# Mutating a nanobody against uroporphyrin-III methyltransferase

The target is uroporphyrin-III methyltransferase from Alicyclobacillus, possibly just one domain of it. The site combines helices, a strand and loops, mixing charged and hydrophobic side chains.

Target sequence: MTISIKRIYTPIDKTDGFRVLVDRLWPRGISKDNARLDMWAKELAPSTELRTWFHANTNEFAQFRERYRAELLSSEEARETMHQLERMAAAGPVTLLYSSRFEPENNASVLAELIQEKTFEPPCDDV

Starting nanobody (VHH): EVQLVESGGGVVQPGGSLRLSCVASRIDLSMYQDAWYRQTPGNQRDWLATIYIGGYTTYADSVKGRFTVSRDNAKNTVYLQMNSLRPEDTALYYCRDIFDDYWGQGTLVTVSS

Folding the sequences together gives this model.
């Protein structure tokens, strides 16, 4: 499974594969044509409330990570999209794009971790 | 201003079928992503299905196998084919343009038994 993260401002590379924007807001200074997105997964972005809170509390990444994972796992739309991305990553490269300058403490890093853990699917032990 | 207009709602018996249409104005649908939602009184809108630029689709568990979303770029139209309808499918159905975050007015589907 090949899931990478990359700032959207970094030049496009053919090795990016399937390019997915995971921010709620469109990045400044990039046209839709130049972004060459295959998917804009707004349903995978942190809520506006959580993003705003984290911008005011950047030293609280552990709490951001916990709340963001909870948002993703509580949303059927987000879970189905993560499942689709997991299937695509098994077939070829998938790159999650974000605009934040904070690495590795950003939404894309948390999302990539969650998809690779496969914890967003219903557990098979619910017999 | 972007406008989305849903149509195709109506009254149908359980087990019946309807096809909803979502027609977009003032948008180039070659870059279009659309999602369908429904809402019952007193509840939040529930996500049903999404169609992405590349033609990939995702579906809520409650509608998998019964609903199909599709797009006709030449007509600037997204469809939701609904089969095997049940009384619990009764709702106001909305389409949503993901890129510009616009919603349609909604079309009412009633499944009466």
């Amino acid at each position: 499974m090949t899931i990478s993260i990359k700032r959207i401002y970094t030049p496009i590379d053919k090795t990016d594969g399937f390019r997915v924007l995971v921010d709620r807001l469109w990045p400044r200074g990039i046209s839709k044509d130049n972004a060459r997105l295959d998917m804009w997964a707004k349903e995978l972005a942190p809520s506006t409330e959580l993003r705003t809170w984290f911008h005011a509390n950047t030293n609280e990444f552990a709490q951001f990570r916990e709340r963001y994972r909870a948002e993703l796992l509580s949303s059927e739309e987000a879970r189905e999209t993560m499942h689709q991305l997991e299937r695509m990553a098994a077939a070829g490269p998938v790159t999650l794009l974000y605009s934040s300058r904070f690495e590795p403490e950003n939404n894309a890093s948390v999302l990539a971790e969650l998809i690779q853990e496969k914890t967003f699917e219903p557990p098979c032990d619910d017999v | 201003e972007v406008q989305l207009v849903e149509s195709g709602g109506g009254v149908v018996q359980p087990g019946g079928s309807l096809r909803l249409s979502c027609v977009a104005s003032r948008i180039d649908l070659s870059m279009y992503q659309d999602a369908w939602y429904r809402q019952t009184p007193g509840n939040q809108r529930d996500w049903l299905a999404t169609i992405y630029i590349g033609g990939y689709t995702t579906y809520a568990d409650s509608v998998k196998g019964r609903f199909t979303v599709s797009r006709d770029n030449a007509k600037n139209t997204v469809y939701l084919q609904m089969n095997s309808l049940r009384p619990e499918d009764t709702a106001l159905y909305y389409c949503r343009d993901i890129f510009d975050d616009y919603w349609g007015q909604g079309t009412l589907v009633t499944v009466s038994s």

Numbering is sequential along each chain, not an antibody scheme. All structures and binding effects here are computed rather than measured.

Initially, the binder's CDR3 lies against target W26, K32, W40 and K42, CDR2 against F18, M39, E43, T81 and M88, and the framework against the acidic E76, E77 and E80. Each variant is built on and compared with the incumbent, the best design so far. Mutations always refer to the binder.

## 1. Y59→R

Y59 in CDR2 only grazes target E80. With arginine the design ranks far lower and is dropped. No reliable pose emerges, despite the nearby acid. Tyrosine may support the nanobody's own structure, but the contacts don't explain the loss.

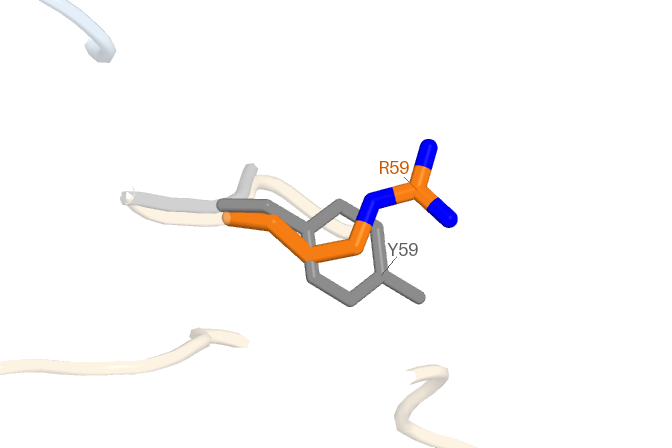
Y59→R laid onto the earlier pose, with the old side chain gray and the new one orange; target residues, blue in these close-ups, are too distant to appear. In every panel, a dashed line is a polar contact in that particular model; some don't hold up in repeat predictions, and the text doesn't count them.

## 2. G54→K

G54 in CDR2 makes marginal contact with target D38. The mutation is predicted to stabilize the complex, and this variant becomes the incumbent. Lysine packs against D38 and forms a salt bridge with it, probably supplying reach and charge that glycine lacks.

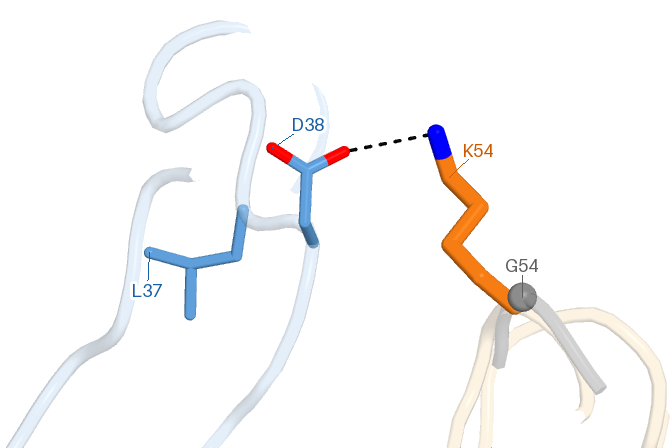
G54→K with target L37 and D38.

## 3. F99→W

F99 in CDR3 rests on target K32 and W40, with a backbone hydrogen bond to K42. Tryptophan ranks about level, so F99 stays. The larger ring keeps those contacts and touches W26, while binder R96 comes near the like-charged target R24. Extra bulk apparently brings no net gain.

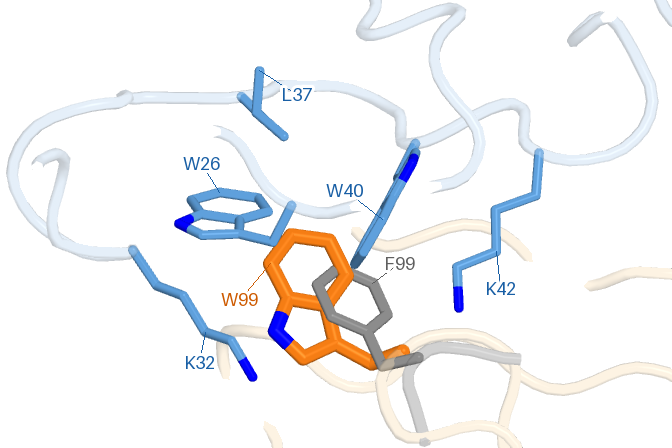
F99→W with target W26, K32, L37, W40 and K42.

## 4. Y32→G

Y32 in CDR1 just brushes target K32. Predicted binding is essentially unchanged, and the incumbent stands. Glycine has no lasting target contact, suggesting that the ring contributes little here.

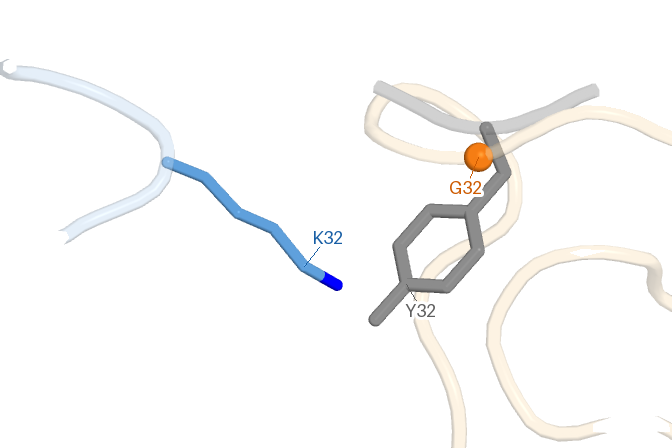
Y32→G with target K32.

## 5. Y52→I and I53→F

In CDR2, Y52 packs against target M39 and E43 and hydrogen-bonds to E43 and T81. I53 skims the target loop from L37 to W40. The pair is disfavored by the calculation and discarded.

I52 contacts target F18 and M39 but cannot make the tyrosine's hydrogen bonds, and F53 only grazes D38. Binder F99 also loses its backbone bond to K42. The missing hydroxyl is a plausible cause, though neither mutation is tested alone.

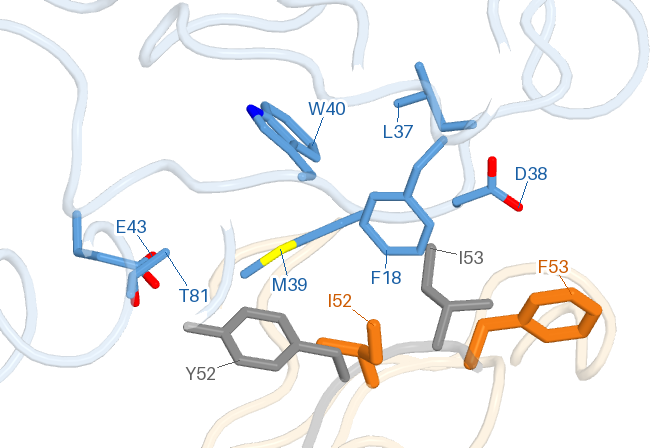
Y52→I and I53→F with target F18, L37, D38, M39, W40, E43 and T81.

## 6. Q33→P

Q33 in CDR1 lies against target W40 and hydrogen-bonds to its backbone. Proline is predicted to diminish binding, so glutamine remains. The nanobody adopts a different pose, with P33 on target M88. Proline has no hydrogen-bond donor and restricts the backbone, either of which could undermine the original arrangement.

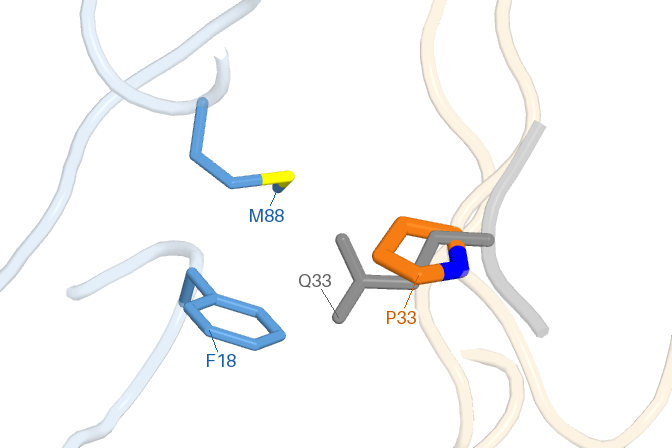
Q33→P with target F18 and M88, the old binder laid onto the new pose.

## 7. M31→H and I98→T

M31 in CDR1 has only glancing contact with target D33. I98 in CDR3 packs against target K42 and bonds to it through the backbone. Together the mutations rank higher, and both enter the incumbent.

H31 rests on target K32 and hydrogen-bonds to D33, while T98 keeps the backbone bond but gives up the packing. Elsewhere, binder I53 settles against D38 and binder D101 forms a salt bridge with K42. More polar residues may suit this charged patch, but the credit cannot be divided.

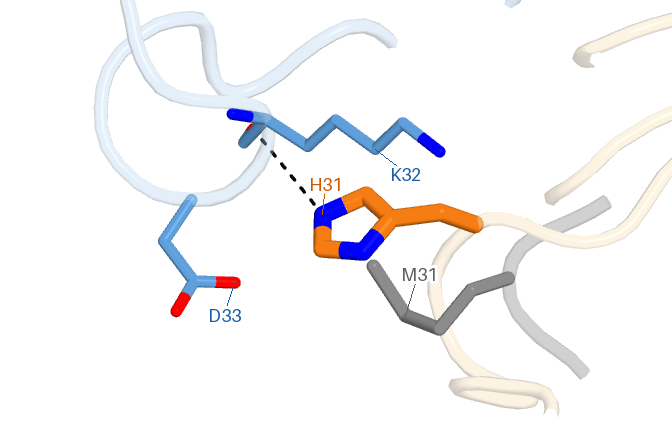
M31→H with target K32 and D33.

## 8. H31→Q

H31 packs against target K32 and hydrogen-bonds to D33. The calculation disfavors glutamine, and histidine is retained. Q31 hardly reaches K32, and binder I53 loses its packing on D38, although binder Y32 gains a hydrogen bond to K32. Polarity alone seems insufficient; the histidine ring may provide packing and bonding together.

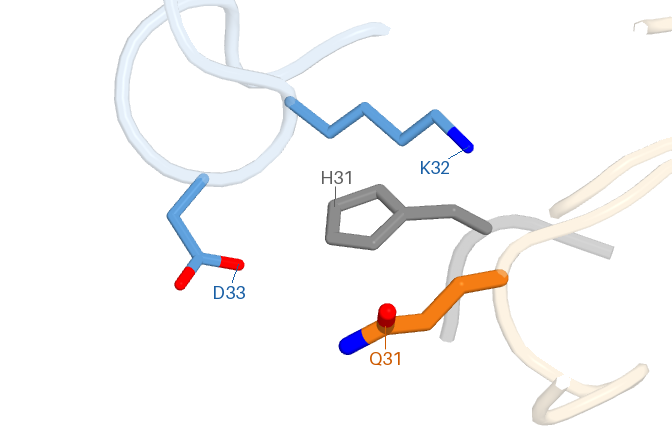
H31→Q with target K32 and D33.

## 9. K54→R

K54 lies against target D38 and forms a salt bridge with it. Arginine ranks lower and is not kept. It preserves both interactions, but binder I53 no longer packs on D38. The broader guanidinium group may fit less well, though the contacts offer only that small clue.

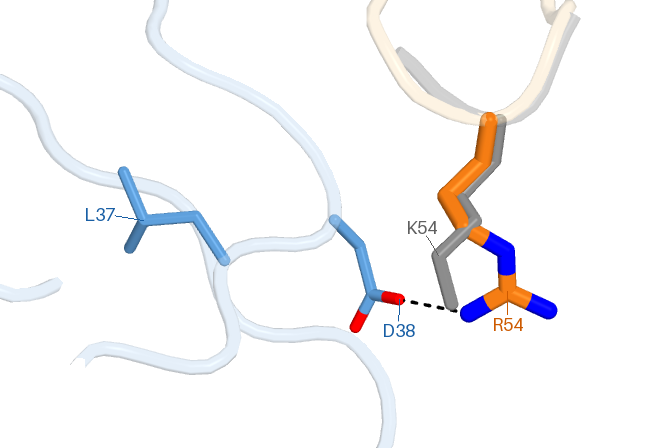
K54→R with target L37 and D38.

## 10. Y56→V

Y56 in CDR2 sits on target F18 and M88. Valine is predicted to boost binding greatly and joins the incumbent. It keeps both contacts and adds Q84. A compact, branched side chain probably fits this largely hydrophobic patch more snugly than a long aromatic with a hydroxyl.

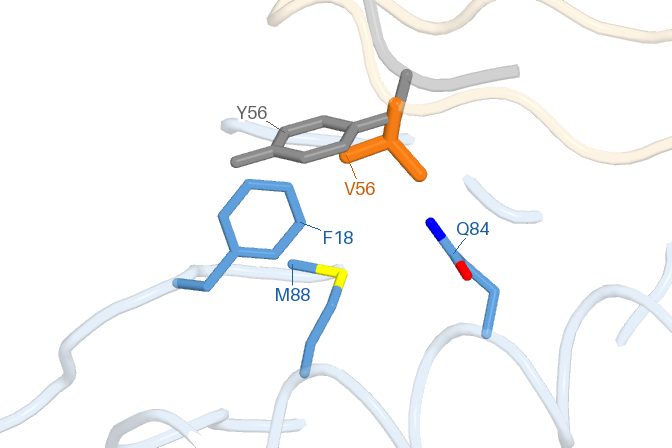
Y56→V with target F18, Q84 and M88.

## 11. Q33→E and F99→P

Q33 packs against target W40 and bonds to its backbone. F99 covers target W26, K32 and W40, with a backbone bond to K42. This combination is predicted to destabilize the complex severely and is set aside.

No dependable pose is found. Glutamate lacks glutamine's amide donor, while proline removes an aromatic ring and a backbone NH. Either or both could be responsible.

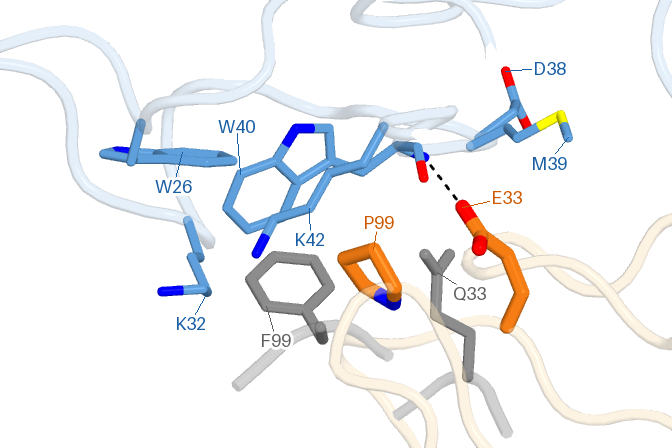
Q33→E and F99→P with target W26, K32, D38, M39, W40 and K42.

## 12. Q33→I

Here the glutamine that packs and hydrogen-bonds at target W40 is changed alone. The variant ranks far lower, leaving the incumbent in place.

I33 makes no persistent target contact. Binder H31 and K54 lose their packing on target K32 and F18, respectively, and binder D100 loses a salt bridge to K32. Isoleucine, proline and glutamate all lack a side-chain donor, which suggests that the bond to W40 helps position the wider interface.

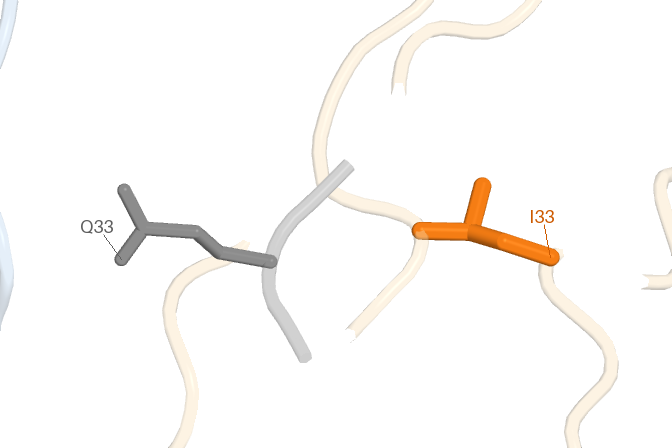
Q33→I, the old binder laid onto the new pose, with no target residue close enough to draw.

## 13. D101→N

D101 in CDR3 forms a salt bridge with target K42. Asparagine is predicted to destabilize the complex, so aspartate stays. N101 makes only faint contact with K42. Since the two side chains are similar in size, the lost charge is the likely reason.

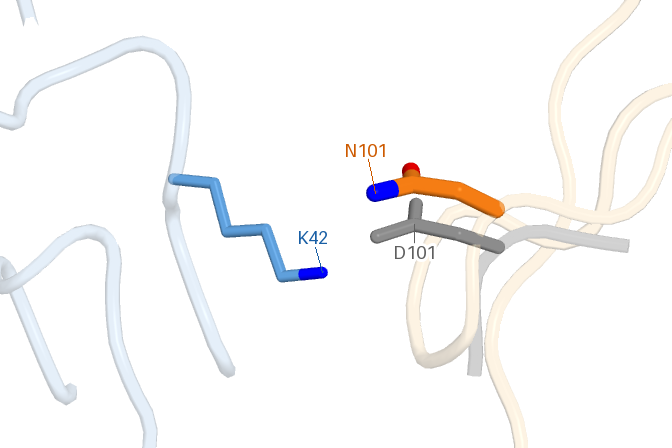
D101→N with target K42.

## 14. T58→Y

T58 in CDR2 nestles against target E80 and Q84. The calculation strongly disfavors tyrosine, and it is not carried forward. There is no trustworthy pose to inspect, but a large ring may not fit where threonine meets the helix.

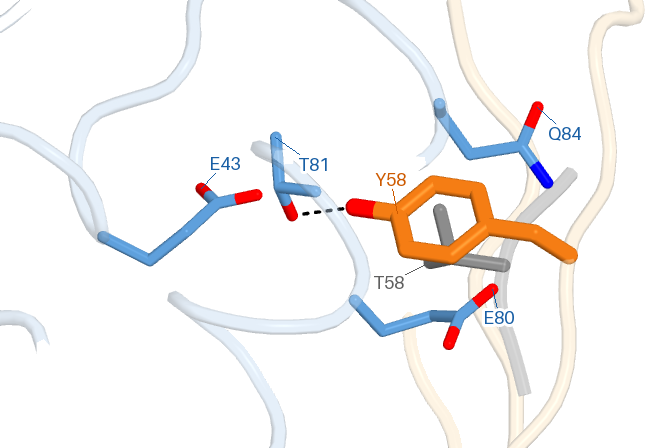
T58→Y with target E43, E80, T81 and Q84.

## 15. F99→M

F99 contacts target W26, K32 and W40 and bonds to K42 through its backbone. Methionine leaves the ranking about the same, and the incumbent keeps F99.

M99 loses W26 but retains the rest, while binder K54 gains a backbone-to-backbone hydrogen bond with target D38. Taken with tryptophan, this suggests that the position accepts various sizable hydrophobic side chains.

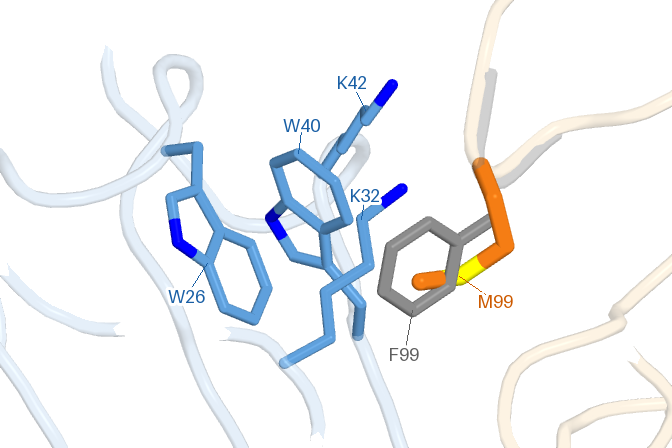
F99→M with target W26, K32, W40 and K42.

## 16. K54→R

In the incumbent carrying V56, K54 packs against target F18 and D38. Arginine is now predicted to diminish binding sharply, and lysine stays.

The pose shifts. R54 forms a salt bridge with target D38 and packs on L37 and R36, close to the latter's positive charge. Binder Q33 trades packing on W40 for M39, and binder W47 leaves E76 and E77. Binder Y52 gains contacts with F18 and Q84. Repulsion may contribute, but both arginine variants disturb other contacts, pointing to shape as well as charge.

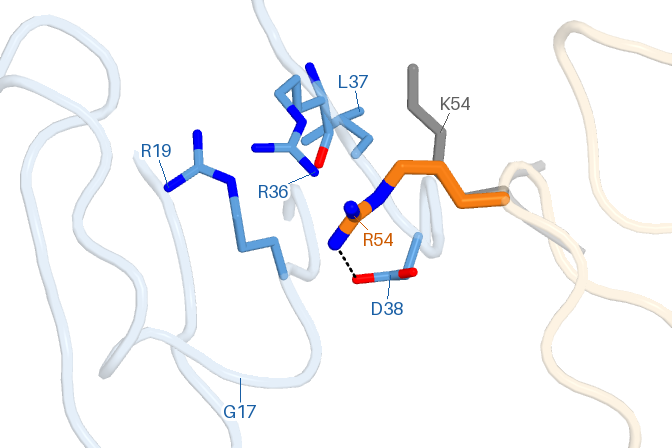
K54→R with target G17, R19, R36, L37 and D38, the old binder laid onto the new pose.

## What the predictions favor

The best design is variant 10, carrying M31→H, G54→K, Y56→V and I98→T. It ranks far higher than the start, and its interface is predicted with confidence.

Final sequence: EVQLVESGGGVVQPGGSLRLSCVASRIDLSHYQDAWYRQTPGNQRDWLATIYIKGVTTYADSVKGRFTVSRDNAKNTVYLQMNSLRPEDTALYYCRDTFDDYWGQGTLVTVSS

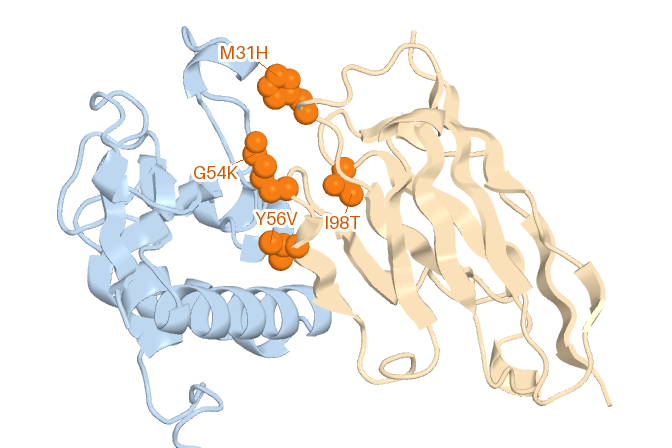
The final complex, with the target pale blue, the binder pale orange and side chains that differ from the start as orange spheres.

On the target's hydrophobic patches, the predictions favor compact valine at binder position 56, against F18 and M88, and a sizable hydrophobe at 99, against W40 and K32. Phenylalanine, tryptophan and methionine serve about equally there.

The polar contacts appear more selective. The calculation prefers glutamine at binder 33 for the target W40 backbone, histidine at 31 for K32 and D33, lysine at 54 beside D38, and aspartate at 101 for K42. Binder Y52, bonded to target E43 and T81, also looks worth keeping, though it is only changed as part of a pair. Binder W47, K64 and D100 contribute modelled contacts but are untested.

The predictions argue against losing the donor at binder 33, neutralizing 101, putting a large ring at 58, or placing arginine at 54 or 59. Even beside an acidic target residue, a positive side chain apparently helps only when it also fits.